# Reviewing a minibinder against a Herbaspirillum response regulatory domain

The target was a response regulatory domain-containing protein from Herbaspirillum: MVQSQQLPRILIIDADLDAIETARFALWRSHLSCRIEWFDDAELANASLLTQALCQLRDQPTLILLDPRNFRGTEGYELLRTLCVYPQLAQIPLVLFTASPISSDFAAEQDNRIWYAAKPARPADYMELVTRCVQQRLKQPEMH

The starting design was a 65-residue minibinder: MRREPFSDEEERALFEAFRARRYKANPEPLDDEELLAQWRKFLKRARRLKGSGMTFEEVLEELLR

In silico complex, binder last:
């Protein structure tokens, strides 16, 4: 068995490439010890996460930052459903960017690991939010 | 994603070079929005240079000149 050093994996899923760049910048300038991965395609993210979980190919992400809103059709919300419905994925901490709480059946299946947040319009506020969310998870990866 | 001119590792390296140059010229901390705006200009220029046919190393040398 090959031993490797694995940094916590932060996964950013957002249709807006500028938002992805801003979040990556925020984490890079904060000197956080983490690996940053991202998707700007919700269907690809969905397939990748399911395959990894069902085939046990990788450790799960330490945190997912998801903005489901601007993907084509319902693909972002289908990804959110996958993250809530499959037991292998339902324990992953999730920051969900939405203008309002989701009123679908997804909310009825939520545990305490989903943080709902309005995505700040100002880049500095978004950077601070992203940094804080990630810092919180890196400080307490073993908690509960 | 298939049209990204730089890998994630290359973009991170560009960011570290950008940051080191900024610190050397002015070690005083910048406002986050100002630093982000400067980084976006730097990266946009890097992408244009790569798109014109430069290698990653050539882009880096040009931007740090």

The site centred on a target helix carrying the acids D18 and E21, the polar T22, the aromatics F25 and W28, and the bases R24 and R29. On one side lay the target's strand residues R35 and W38, and on the other its R122, P123, A124 and M127. The binder faced this surface with an N-terminal loop and two helices.

All structures and binding changes here were computed from predicted interfaces, and none was measured. Each mutant was made from the running best, initially the starting design, and compared with it.

## 1. F15Q and D32L

Binder F15, in helix 1, rested against target F25, W28 and R29, while binder D32, in helix 2, formed a salt bridge with R29. With F15Q and D32L, the complex was predicted to be far less stable, and both were dropped.

The model could not place this mutant reliably. Losing an aromatic ring and a charge partner around target R29 could explain the result, but their separate effects were unknown.

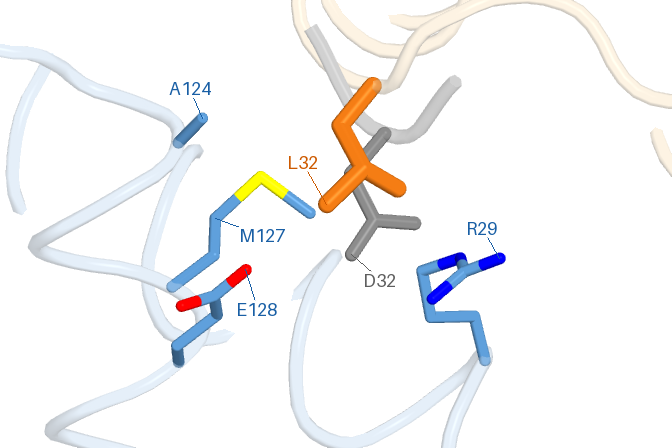
D32L near target R29, A124 and M127, with the old side chain gray, the new one orange and target residues blue. Only one of the repeated predictions is pictured each time, with dashes for its possible hydrogen bonds; the text goes by what most predictions agree on, which may be fewer bonds.

## 2. M1S

Binder M1, at the tip of the N-terminal loop, lay against target W38. Per the model, M1S probably left recognition of the target intact, and the running best stood.

Serine only grazed target W38 and D40, and binder R19 lost its hydrogen bond to the target's W28 backbone. The terminal methionine apparently contributed little.

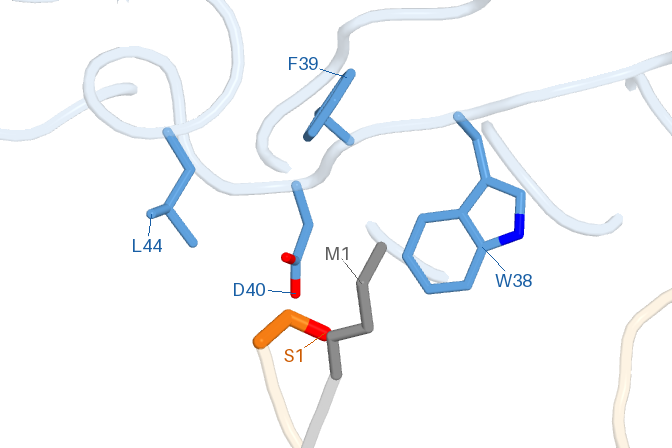
M1S with target W38, F39, D40 and L44.

## 3. F15Q and L43K

Binder F15 sat against target F25, W28 and R29, and binder L43, in helix 2, just brushed target E21. The modelled interface after F15Q and L43K was far less stable, so neither was kept.

Glutamine touched only target W28, and lysine came near the like-charged target R24. The binder shifted, bringing its F18 onto the target's aromatics, while its D8 and R12 lost their holds on target W38 and W28 respectively. Poorer packing and repulsion may both have contributed.

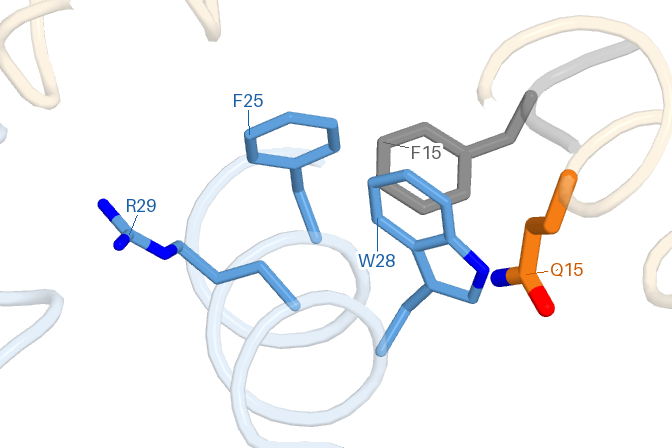
F15Q with target F25, W28 and R29.

## 4. D32Y and E33A

Binder D32 paired with target R29, and its neighbour E33 hydrogen-bonded to the backbone of target A124. Predicted binding was greatly diminished by D32Y and E33A, and the pair was discarded.

No dependable binding pose emerged. Helix 2 may have needed an acid beside the target's arginines here, though neither mutation could be blamed alone.

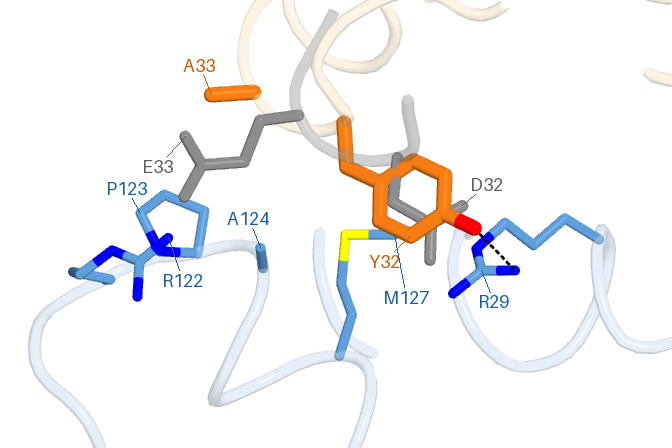
D32Y and E33A with target R29, R122, P123, A124 and M127.

## 5. R47H

Binder R47, further along helix 2, formed a salt bridge with target E21. The predicted interaction suffered with R47H, and arginine stayed.

Histidine found no lasting partner, and binder E33 lost its hydrogen bond to target A124. Shorter and mostly uncharged, histidine was probably unable to reach and complement the glutamate.

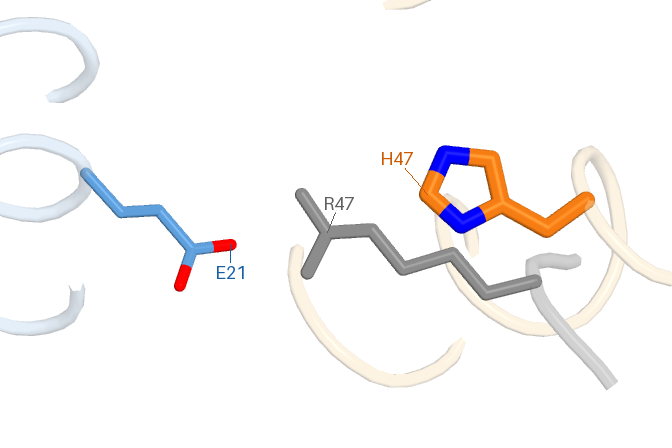
R47H with target E21.

## 6. R40Y

Binder R40, in helix 2, hydrogen-bonded to target T22 and the backbone of target D18. With R40Y, the complex was expected to be much less stable, and the mutation was rejected.

Tyrosine kept the bond to T22 and leaned on target E21, but lost the backbone bond. Binder E11 ended up near the like-charged E21, and binder E33 and L36 lost contacts with target A124 and M127. This acidic patch probably suited a flexible, positive hydrogen-bond donor better than a neutral ring.

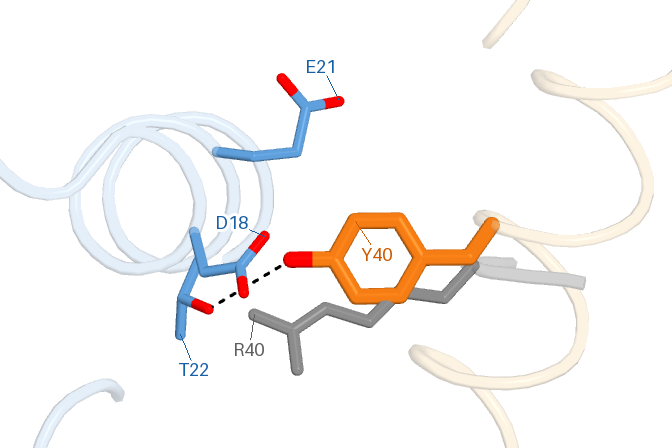
R40Y with target D18, E21 and T22.

## 7. L43R

Binder L43 made only glancing contact with target E21. Per the model, L43R left recognition about the same, and it was not carried forward.

Arginine formed a salt bridge with E21 but also approached target R24. Attraction and repulsion may have cancelled, so a new salt bridge had to be judged together with its neighbours.

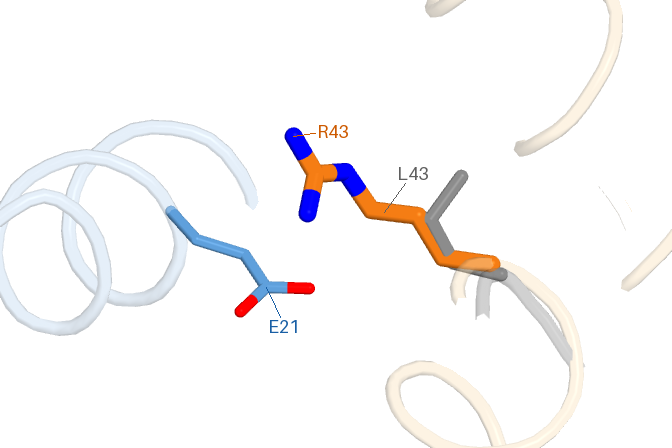
L43R with target E21.

## 8. E4L

Binder E4, in the N-terminal loop, lay against target W38. The modelled interface after E4L was more stable, and this mutant became the running best.

Leucine touched the same tryptophan. The likely gain lay in the quality of that contact, since a hydrocarbon side chain can cover an indole ring without the cost of pulling a carboxylate out of water.

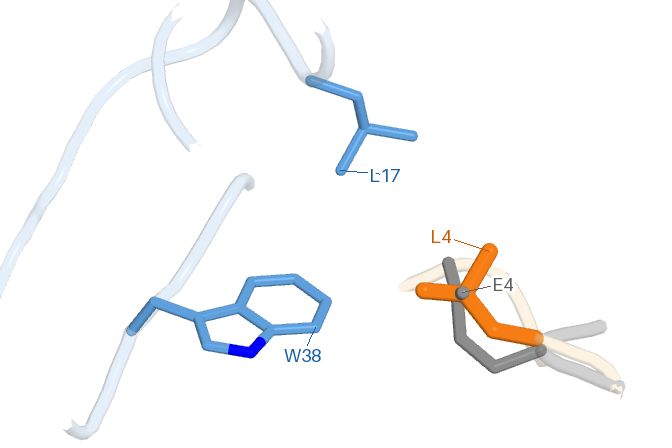
E4L with target L17 and W38.

## 9. E33D

In the running best, binder E33 formed a salt bridge with target R122 and touched A124. Predicted binding was essentially unaffected by E33D, so glutamate remained.

Aspartate kept the salt bridge and hydrogen-bonded to the A124 backbone, although binder D32 lost its packing against target R29. Charge seemed to matter more than length at position 33.

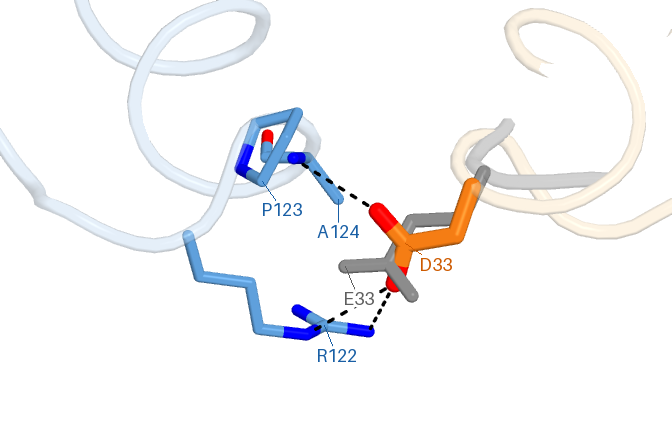
E33D with target R122, P123 and A124.

## 10. F15V and R19F

Binder F15 contacted target F25, W28 and R29. One turn along, binder R19 hydrogen-bonded to target H31 and the backbones of W28 and R29. The predicted interaction suffered badly with F15V and R19F, and both were dropped.

Valine reached only W28. The new phenylalanine settled on target F25 and R29, but its ring could not replace arginine's hydrogen bonds. Every mutant lacking binder F15 had fared poorly, suggesting that it mattered, though each carried a second mutation.

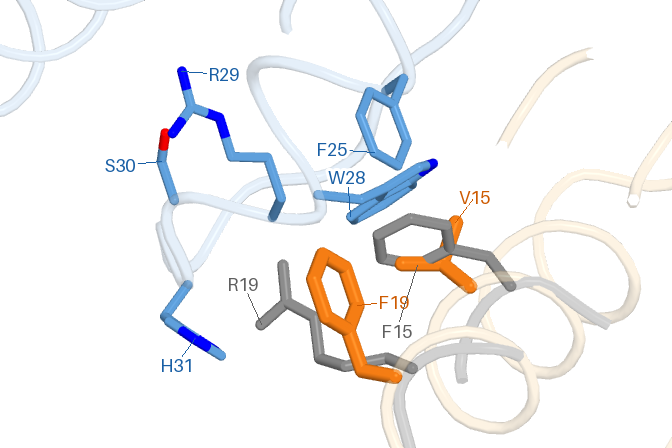
F15V and R19F with target F25, W28, R29 and H31.

## 11. E33F

Binder E33 paired with target R122 and rested on A124. With E33F, the complex was predicted to be less stable, and the running best was unchanged.

Phenylalanine lay against target P123 instead. That nonpolar contact apparently did not repay the lost salt bridge, consistent with the tolerance of aspartate here.

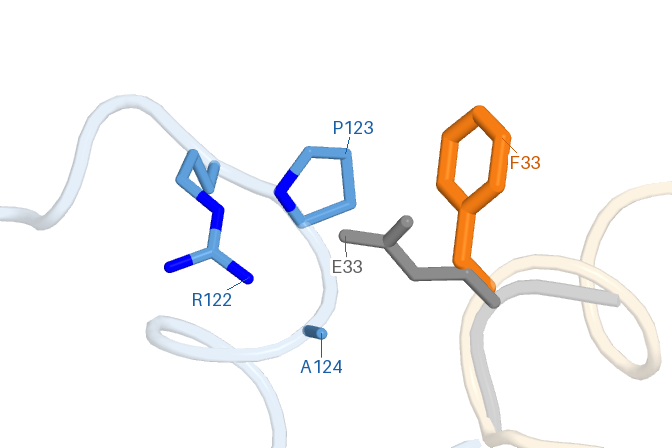
E33F with target R122, P123 and A124.

## 12. R12K and L36E

Binder R12, in helix 1, lay on target W28, and binder L36, in helix 2, on target F25 and M127. Per the model, R12K and L36E probably enhanced recognition, and both joined E4L in the running best.

Lysine stayed on W28. Glutamate preserved leucine's contacts and added a hydrogen bond to target T22. Binder W39 now reached target W28 and binder R40 formed a salt bridge with target D18, though binder R47 drew near target R24. Glutamate plausibly packed with its stem while bonding with its tip, but the credit could not be divided between the mutations.

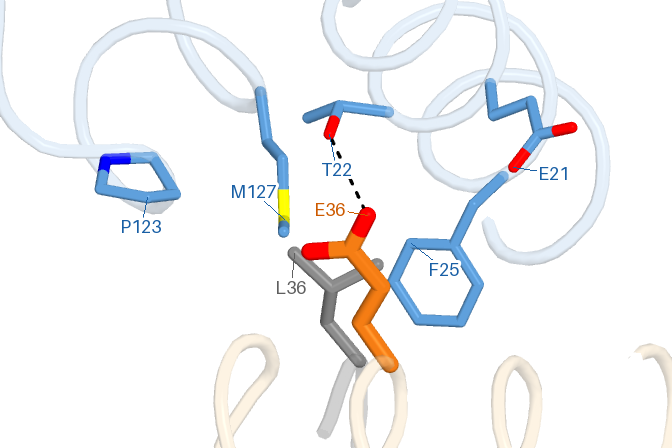
L36E with target T22, F25 and M127.

## 13. E11V

Binder E11, in helix 1, formed a salt bridge with target R24. The modelled interface after E11V was far less stable, and valine was rejected.

The binder's position became uncertain, so no new contacts could be trusted. Valine could not pair with arginine and is also a poorer helix former, either of which may have counted.

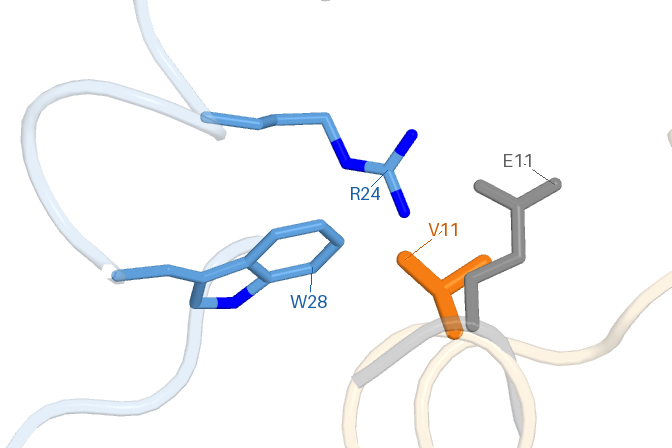
E11V, overlaid on the earlier design's pose, with target R24 and W28.

## 14. D8Y

Binder D8, early in helix 1, paired with target R24 and hydrogen-bonded to W38. Computed binding was diminished by D8Y, so aspartate stayed.

Tyrosine touched target W28, R35 and I36, hydrogen-bonding to W28 and the C34 backbone. This broader contact apparently did not replace the original bonds, pointing again to R24's preference for acidic partners.

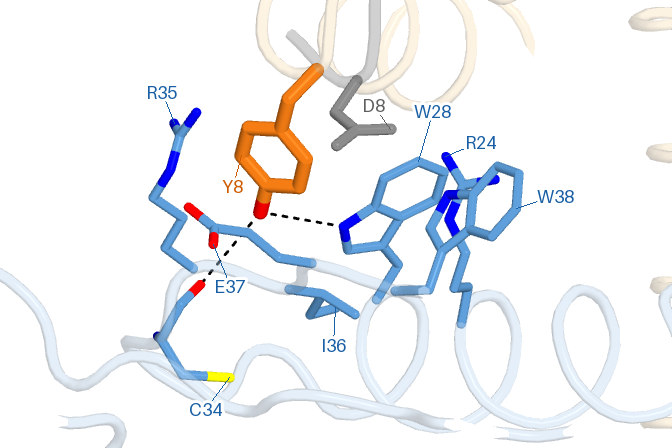
D8Y with target R24, W28, C34, R35, I36 and W38.

## 15. R3D

In the running best, binder R3, in the N-terminal loop, formed a salt bridge with target D40. The predicted interaction was about the same with R3D, which was not kept.

Aspartate had no persistent contact with the target. An exposed salt bridge from a mobile terminus was probably worth little.

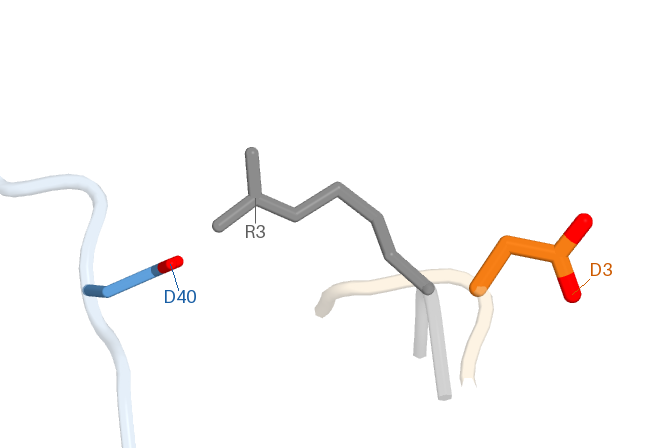
R3D with target D40.

## 16. E36K

Binder E36 hydrogen-bonded to target T22 and lay against F25 and M127. With E36K, the complex was expected to be far less stable, and glutamate was retained.

Lysine made the same contacts, but binder R40 lost its hydrogen bonds to target T22 and the D18 backbone. A positive charge one turn from R40 may have displaced it, a problem that neither leucine nor glutamate would pose.

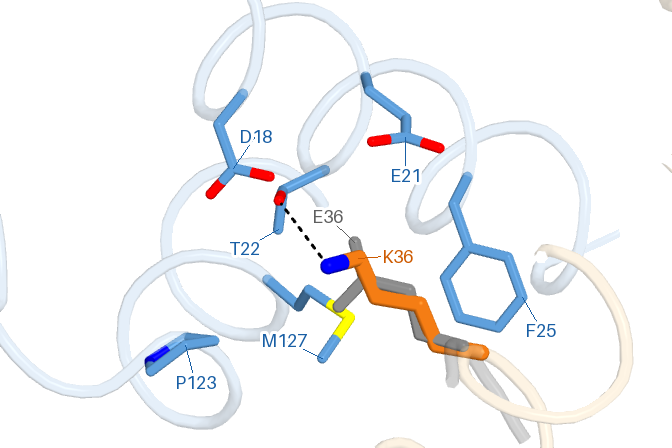
E36K with target D18, T22, F25 and M127.

## 17. E11D

Binder E11 was paired with target R24. Per the model, E11D probably enhanced recognition, and this mutant became the running best.

Aspartate kept the salt bridge and also packed against R24. Together with the valine result, this suggested that the position needed an acid, with the shorter one fitting more snugly.

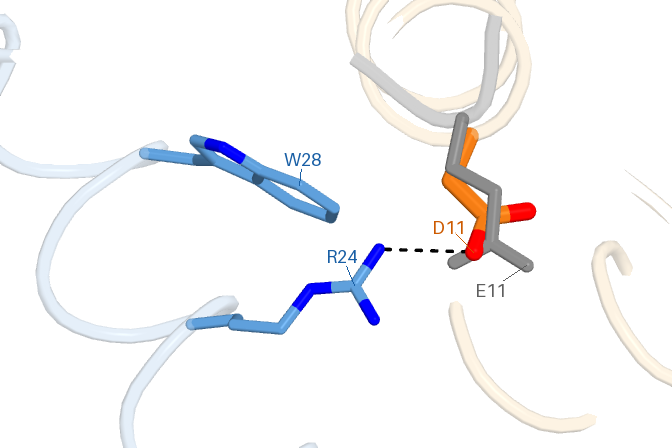
E11D with target R24 and W28.

## 18. L35M

Binder L35, in helix 2, rested on target F25. The modelled interface after L35M was about as stable as before, and leucine remained.

Methionine touched the same ring, so either medium-sized hydrophobic side chain appeared adequate.

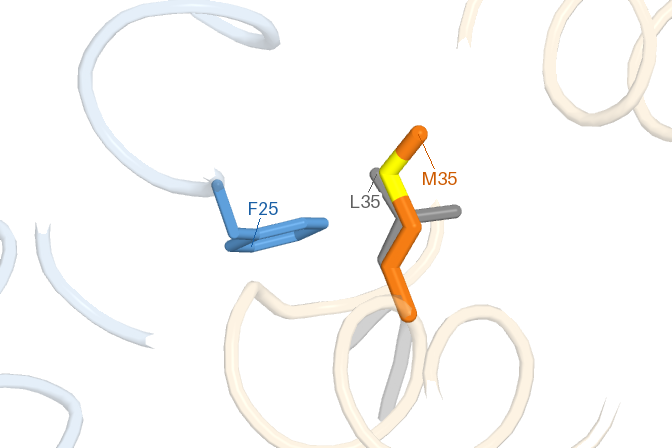
L35M with target F25.

## 19. R47K

Binder R47 formed a salt bridge with target E21. Predicted binding was sharply diminished by R47K, and the mutation was discarded.

Lysine, like histidine, held no stable contact with the target. Positive charge alone was apparently insufficient, and arginine's reach and forked hydrogen-bonding group may have been needed. The lost contact did not clearly explain so large a drop.

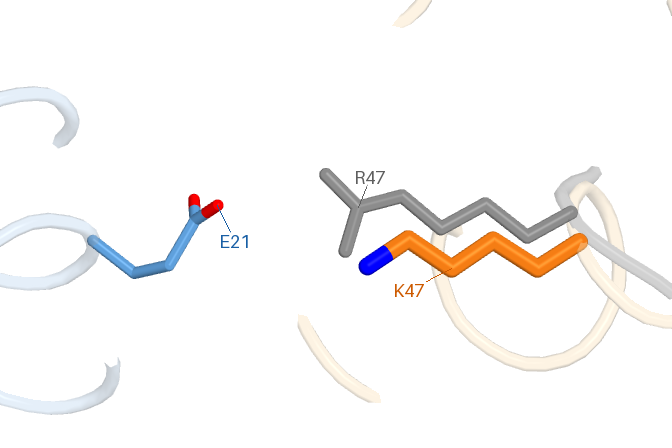
R47K with target E21.

## The best design and what the target wants

The best design carried E4L, E11D, R12K and L36E, and was predicted to bind far better than the start, with a confidently modelled interface: MRRLPFSDEEDKALFEAFRARRYKANPEPLDDEELEAQWRKFLKRARRLKGSGMTFEEVLEELLR

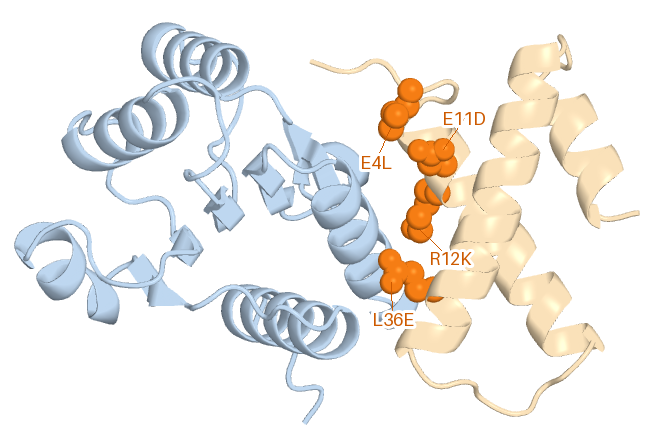
The final complex, with the target pale blue, the binder pale orange and the side chains that differ from the start as orange spheres.

The predictions favored a nonpolar centre ringed by matched charges. Binder F15, L35 and W39 covered the target's F25 and W28 patch, with K12 alongside. Methionine also served at 35, while the case for F15, and for binder R19 and D32 near target R29, rested on double mutants. Against target W38, leucine was preferred to glutamate at binder position 4.

Around that centre, the model favored aspartates at binder positions 8 and 11 for target R24, and either acid at 33 near target R122 and A124. It favored arginines at 40 and 47 for target D18, E21 and T22. Glutamate at 36, introduced together with K12, combined packing with a hydrogen bond to T22.

The predictions argued against lysine at 36, lysine or histidine at 47, and trading the charged residues at 8, 11, 33 or 40 for aromatic or nonpolar ones. The changes tried at binder positions 1 and 3, and arginine at 43, made little predicted difference.